Designing a minibinder against a ScbR family transcription factor

The site on this Streptomyces autoregulator-binding transcription factor poses a mixed chemical problem. Aromatic and aliphatic side chains on its helices lie among acids, arginines and a neighbouring loop, so a binder has to cover greasy surface without stranding the polar groups around it.

Target sequence: MKSPESTSAITQRTHKRGDQPVQSTSQPHASHQHTKESKPAKEPKEPKQERARRTRAQILQAAAEVFAERGYPGVSLQDVADRAAMTKGAVYHHYANKEALAVAVVHAHYDRWQPLVAEVRARQLPPLETMLAVLDATAEAFRSDTIVQAGARLQIERSLISTDLPRPYVGWQELLAGLATEAKAAGQLRADTNPHALARVVVAAFFGMQHISDMLTGRQDLIERYTEVRDAIFKGVTA

Starting binder, 74 residues: MSETEEKIIEIIEEFRNAVESGEIEVTPATALNLYDKLIFKGFLLKDLKENPELFKSLTGMSIEEFVELVNASR

Structure prediction before any mutation:
Amino acid sequence: MKSPESTSAITQRTHKRGDQPVQSTSQPHASHQHTKESKPAKEPKEPKQERARRTRAQILQAAAEVFAERGYPGVSLQDVADRAAMTKGAVYHHYANKEALAVAVVHAHYDRWQPLVAEVRARQLPPLETMLAVLDATAEAFRSDTIVQAGARLQIERSLISTDLPRPYVGWQELLAGLATEAKAAGQLRADTNPHALARVVVAAFFGMQHISDMLTGRQDLIERYTEVRDAIFKGVTA
Amino acid sequence: MSETEEKIIEIIEEFRNAVESGEIEVTPATALNLYDKLIFKGFLLKDLKENPELFKSLTGMSIEEFVELVNASR
């Protein structure tokens, strides 16, 4: 199975090709200086644009790590540069400021969901099983994917960042209400189940649970807490 | 105009370009994939209905055609 995951930058960045440390320099041969400049290493034909995308992705990952650890106010671009093992100038080359970088992390967070949902839909499960598989995969993403973790924290702090961030939660409510409607029509849910209310309850419980798990244990208990939430909710509504 | 609006337009243009290049076909499954991308950016069916000429100019299909494809995938 191949996940066609695009690592393209979500926002355009200015970047400073990190040639500050390179002394390029220079040299040769040799003469009177010891320069590390024999012929430049032949790059393996990777296009310049692909190297820039890989570098942006590395910076984005480092940013996600420090945002997830410290929150938006507690992070500087220097902290991101240090985590990425880059100079601050190299980070600026790709991301103009802390706000732009945080916005990019949030967009990368949301870019995770459609491929996850598509993979589950490809299994052609009944609607309720599709809902549960999507939720199970989402819990695993919150346990293991730092971009997912960071984006969730940044959306809680959204008033400090940008009014231009995507609306949180509404896509999940829409997806889950659709699956719950299908599950009810298929007889998988109690006849008195309101699919839209169920979707709101699931979203509230999931994101509350993952936030609490993060704050209390750094998500070390996340799967266990998720399983409790899932079982409690769906025992009450399955036919 | 807004960065989120730019990302939504980019998603739709990527879909159109993939259809025009033959990489994908317009089917219930690919329409649902497009819709899932849009809703996770906070752009729901009601928002599409408020901008039908923009959607048609970007995708080549009416909102009604798109809704029929999405519903057919379910």
């Amino acid at each position: 199975m191949k996940s066609p995951e695009s690592t393209s930058a979500i926002t355009q960045r200015t970047h400073k090709r990190g040639d500050q440390p390179v002394q390029s320099t220079s040299q040769p041969h040799a003469s009177h200086q010891h320069t590390k400049e024999s012929k430049p290493a032949k790059e393996p034909k990777e296009p310049k644009q692909e190297r820039a995308r890989r570098t942006r992705a590395q910076i984005l990952q480092a940013a996600a790590e420090v945002f997830a650890e410290r929150g938006y106010p507690g992070v500087s671009l220097q902290d991101v540069a240090d985590r990425a093992a880059m100079t601050k100038g190299a980070v600026y080359h790709h991301y103009a400021n802390k706000e732009a970088l945080a916005v990019a992390v949030v967009h990368a967070h949301y870019d995770r969901w459609q491929p996850l949902v598509a993979e589950v839909r490809a299994r052609q499960l009944p609607p309720l099983e599709t809902m549960l598989a999507v939720l199970d995969a989402t819990a695993e993403a919150f346990r293991s994917d730092t971009i997912v973790q960071a984006g969730a924290r940044l959306q809680i702090e959204r008033s400090l960042i940008s009014t231009d961030l995507p609306r949180p939660y509404v896509g999940w409510q829409e997806l889950l209400a659709g699956l719950a409607t299908e599950a009810k029509a298929a007889g998988q849910l109690r006849a008195d189940t309101n699919p839209h209310a169920l979707a709101r309850v699931v979203v509230a419980a999931f994101f509350g649970m993952q936030h609490i798990s993060d704050m209390l244990t750094g998500r070390q208990d996340l799967i266990e807490r998720y399983t409790e939430v899932r079982d409690a909710i769906f025992k009450g509504v399955t036919a | 105009m807004s960065e989120t609006e730019e990302k939504i337009i980019e998603i739709i243009e990527e879909f159109r370009n993939a259809v025009e290049s033959g990489e994908i076909e317009v089917t219930p499954a690919t329409a649902l994939n497009l819709y899932d991308k849009l809703i996770f950016k906070g752009f729901l069916l009601k928002d599409l209905k408020e901008n039908p000429e923009l959607f048609k100019s970007l995708t080549g299909m009416s909102i009604e055609e798109f809704v029929e494809l999405v519903n057919a995938s379910r």

All structures here are model-generated, and the binding effects are predicted from them rather than measured.

At the start, the binder's first helix meets the target's H107 and the loop around D164. Its second helix lays I39 and F40 on the hydrophobic patch, flanked by salt bridges from D36 to target R121 and from K41 to target D111. Each step changes the incumbent, the best design so far.

When you put K7R and D47L into the binder, predicted affinity falls sharply. K7 had rested on target H107, while D47, in the third helix, grazed target R167. The variant has no reliable pose, so its contacts cannot tell us why. The starting design stays.

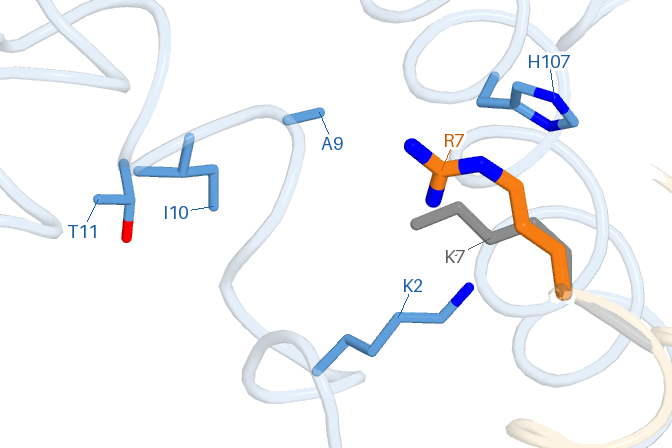
K7R near target H107, with the old side chain gray, the new one orange and target residues blue. Each close-up shows one of several predicted models, with close polar atoms joined by dashes; some don't hold up in repeat predictions, and the text doesn't count them.

In the next step, I39V and F40P render the binder far less sticky in the model. I39 had covered target G171, E174 and L175, and F40 had covered W113, V117, G171 and W172. No trustworthy pose emerges, but valine is shorter, and proline removes the ring along with a helical backbone hydrogen bond. Both plausibly do harm, and the pair is dropped.

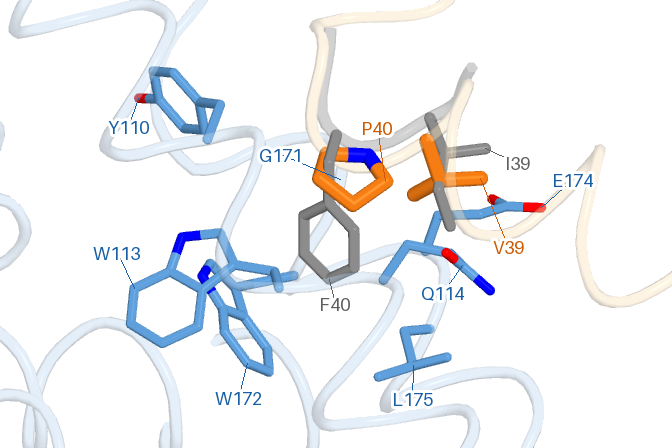
I39V and F40P laid onto the earlier pose, near target W113, G171, W172 and L175.

Predicted affinity following E6K and K7R turns out higher. Position 6 has no lasting target contact before or after, and R7 lies against target H107 as lysine did. The pose shifts, but these contacts don't explain the gain. Both changes enter the incumbent. Since arginine is acceptable here, D47L becomes the likelier culprit in the first step.

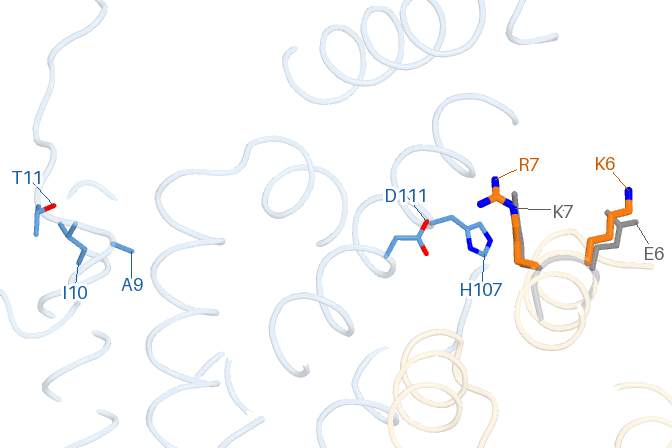
E6K and K7R, with target H107 and D111.

With D36S and K41Q, computed affinity drops steeply. S36 still touches target Q114 but loses the salt bridge to R121. Q41 only brushes the target, giving up lysine's hydrogen bonds to H107 and bridge to D111. In the shifted pose the binder's R7 takes over D111, so the abandoned R121 may be the greater cost. Neither change is kept.

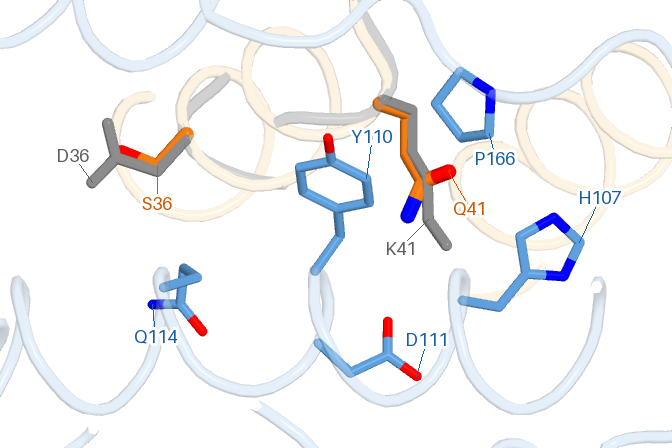
D36S and K41Q near target H107, D111 and Q114, with the old binder laid onto the new pose.

N17D and P52S make the binder stickier in the model. Neither position, in the first and third helices respectively, steadily touches the target. Elsewhere, binder F40 gains contact with target Q114, while G42 and D47 let go of target R167. Any benefit is probably indirect, perhaps through the binder's own fold. Both are carried forward.

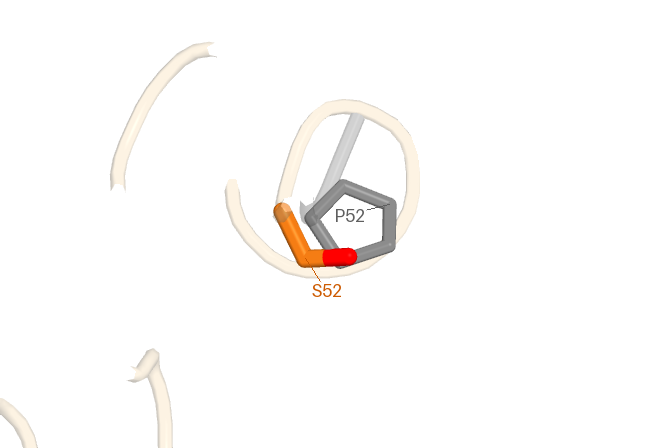
P52S, with no target residue close enough to draw.

Expected affinity after T4N and L44K is much lower. N4 still hydrogen-bonds to target D164, now through its own backbone, and touches H107 and P166. Position 44, in the loop after the second helix, trades leucine's packing on target V170 for a positive charge near R167. Lost hydrophobic contact plus repulsion is a reasonable explanation, though the pose moves too. The incumbent stands.

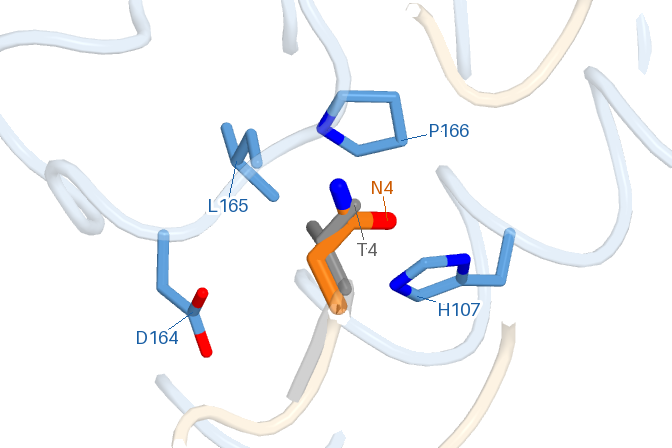
T4N, with target H107, D164, L165 and P166.

When you put in E3R and K41Q, predicted affinity holds. R3 keeps glutamate's contact with target V103 and adds salt bridges to E99 and D164. As the pose shifts, Q41 hydrogen-bonds to target D111 and the backbone of H107. Neither is adopted. Lysine seems replaceable here, which points toward D36S in the earlier loss, although R3 could be compensating.

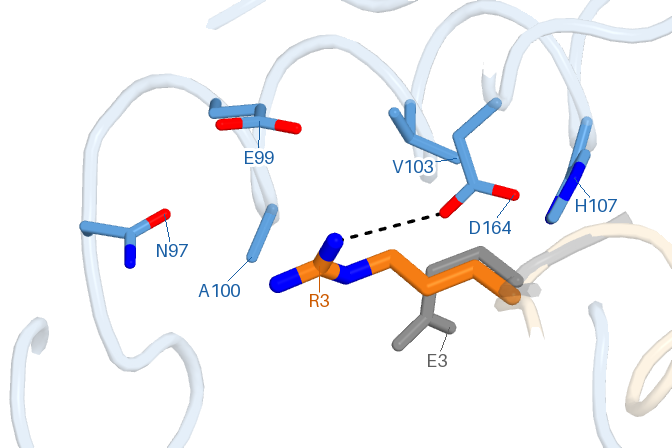
E3R near target E99, V103 and D164, with the old binder laid onto the new pose.

S2Q and R74I leave the binder about as sticky as before in the model. At one end of the chain, Q2 makes a backbone hydrogen bond to target D164, which serine had packed against. At the other, I74 still touches target E182 without arginine's salt bridge, suggesting that this peripheral pairing matters little. The incumbent is unchanged.

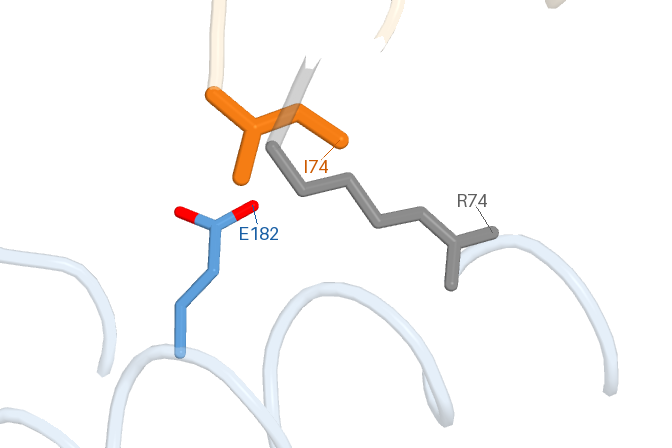
R74I beside target E182.

Computed affinity following T4Q and L32Y comes out lower. Q4 stays on target P166 and hydrogen-bonds to D164 through its own backbone, where threonine had bonded to the target's backbone. Y32, in the second helix, keeps leucine's packing on target R121 and adds a hydrogen bond. The pose shifts, and the extra bond brings no net benefit, so the pair is discarded.

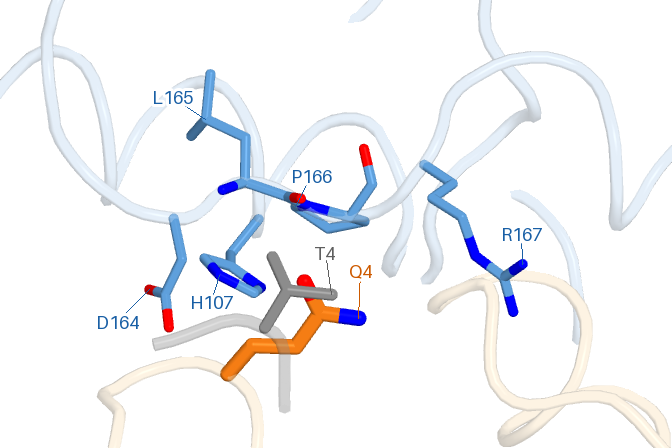
T4Q, with target H107 and the loop from D164 to R167.

Combine T4Q with N33D, and predicted affinity stays level. Q4 behaves as it just did, and D33 preserves asparagine's hydrogen bond to target Q114. The incumbent remains. The comparison suggests that L32Y caused the previous decline, perhaps because its bulky ring fits poorly against target R121.

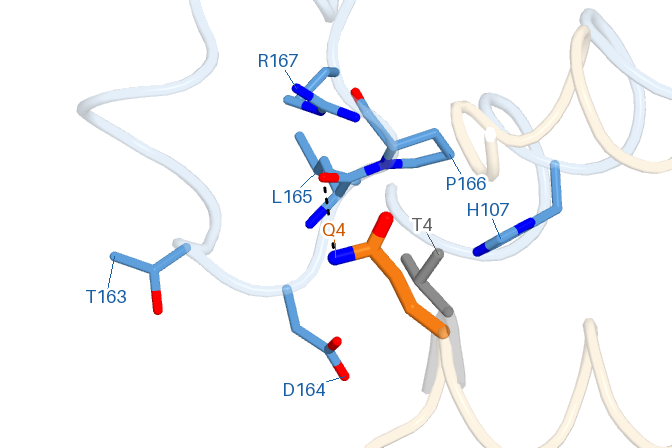
T4Q near target T163, D164 and P166.

E3R and L32P render the binder much less sticky in the model. R3 bridges to target D164 but leaves V103, and P32 loses leucine's contact with target R121. The pose moves, and binder T4 slips off the target's D164 and P166. E3R was tolerated before, so proline disturbing the second helix is the likelier cause. Both are rejected.

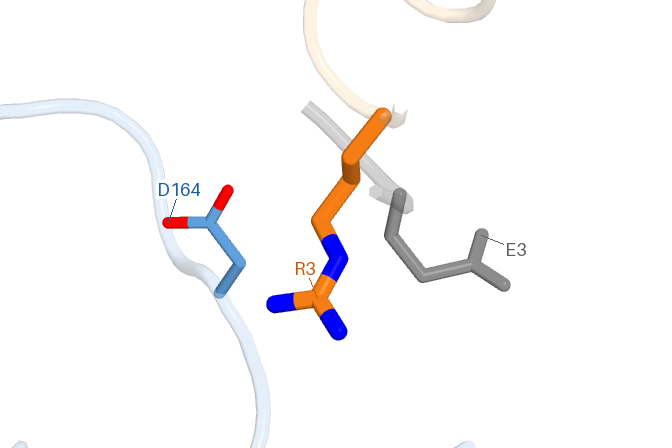
E3R and target D164, with the old binder laid onto the new pose.

Expected affinity following F40L and D47G is far lower. L40 still reaches target W113, V117 and W172 and gains L175, but loses Q114 and G171. In the shifted pose, binder I39 also leaves G171. Leucine may fill this patch less well than a flat ring, while glycine, which gives up only a faint contact with target R167, may loosen the third helix. The effects cannot be separated, and neither change stays.

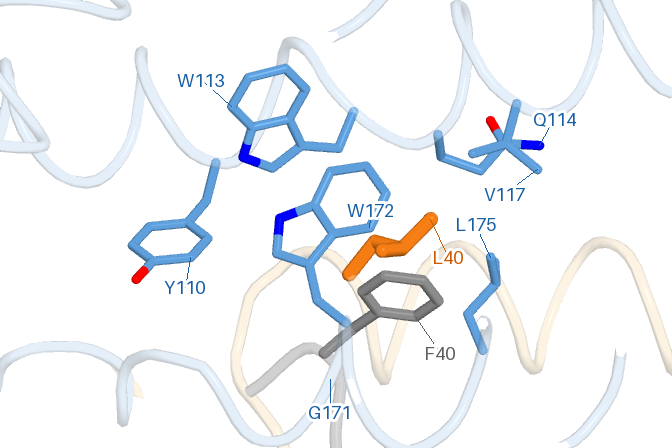
F40L among target W113, V117, G171, W172 and L175.

When you introduce R7E and L32N, predicted affinity is about the same. E7 still lies on target H107, despite bringing a like charge near D111, and N32 only skims target R121. The pose adjusts, suggesting that neither a positive charge at 7 nor close packing at 32 is essential. The incumbent is retained.

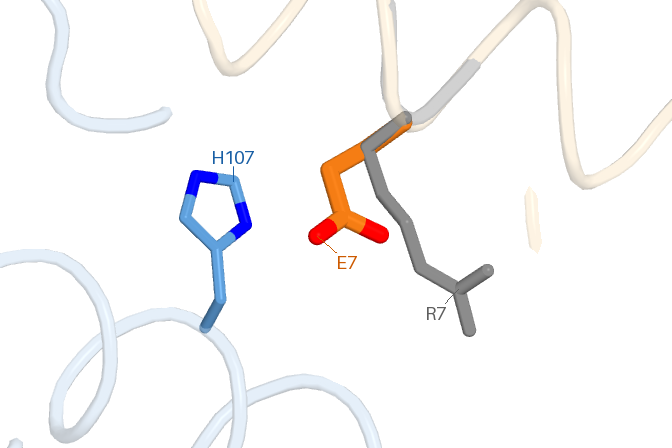
R7E near target H107, with the old binder laid onto the new pose.

I39E and G42V make the binder far less sticky in the model. No dependable pose results, so the reasons are inference. Glutamate would put a charge where isoleucine covered target G171 and L175, next to the acidic E174. Valine would add bulk to a loop where glycine just grazed target R167 and V170. The pair is set aside.

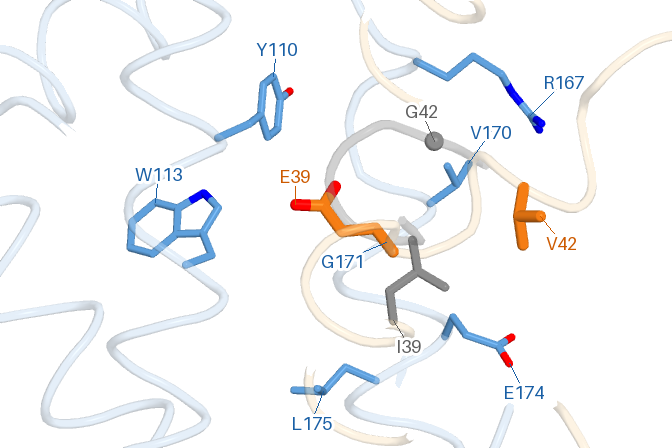
I39E and G42V laid onto the earlier pose, near target R167, V170, E174 and L175.

Predicted affinity following T4V and K41N turns out higher. V4 gives up threonine's hydroxyl but packs along target D164, L165 and P166, with a backbone hydrogen bond to D164. N41 loses lysine's bonds to target H107 and D111 and only brushes Y110 and P166. Meanwhile, binder S2 and G42 gain hydrogen bonds to target D164 and R167. A snugger fit along the loop may outweigh the lost polar contacts, though neither change is tested alone. Both are kept.

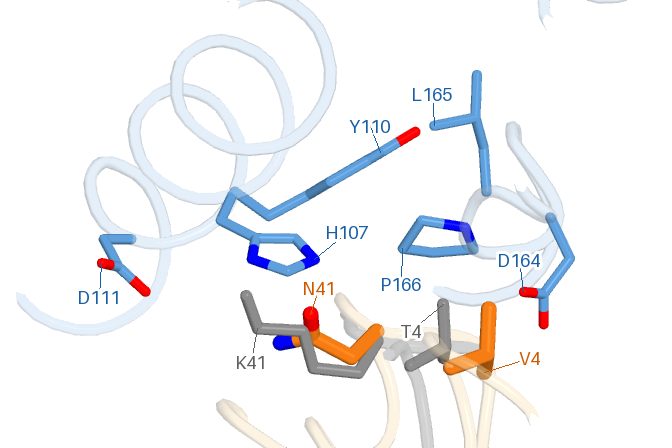
T4V and K41N, with target H107, Y110, D111 and the loop from D164 to P166.

That variant is the best overall, carrying T4V, E6K, K7R, N17D, K41N and P52S. Its interface is confidently modelled, and its predicted binding is far better than the starting design's.

Final sequence: MSEVEKRIIEIIEEFRDAVESGEIEVTPATALNLYDKLIFNGFLLKDLKENSELFKSLTGMSIEEFVELVNASR

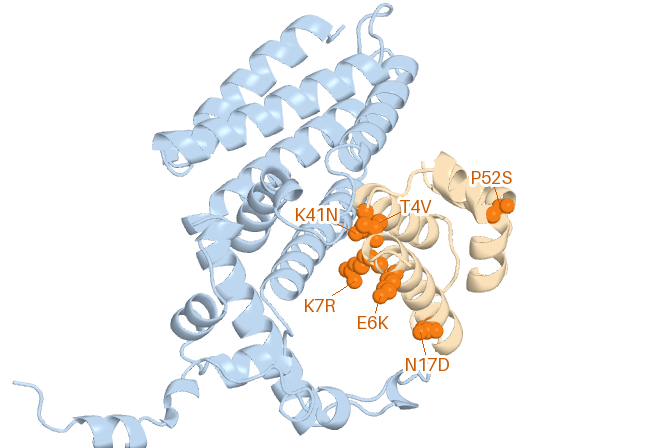
The final complex, with the target pale blue, the binder pale orange and the changed side chains as orange spheres.

So what does this target want? The predictions favor a hydrophobic centre on the binder's second helix, with isoleucine at 39 against target G171 and L175 and an aromatic ring at 40 against W113, V117 and W172. Around it, they favor an acid at 36 for target R121, glycine at 42 and leucine at 44 for target V170. On the first helix, the best design uses a compact valine at 4 against the target's D164 to P166 loop. Binder R7 and D47 bridge to target D111 and R167 in that design, although positions 7, 41 and 74 all appear able to do without a positive charge.

With the caution that every change came paired, the predictions argue against proline in the second helix, smaller or charged residues at 39 and 40, a bulky ring at 32, lysine near target R167, and leucine or glycine at 47.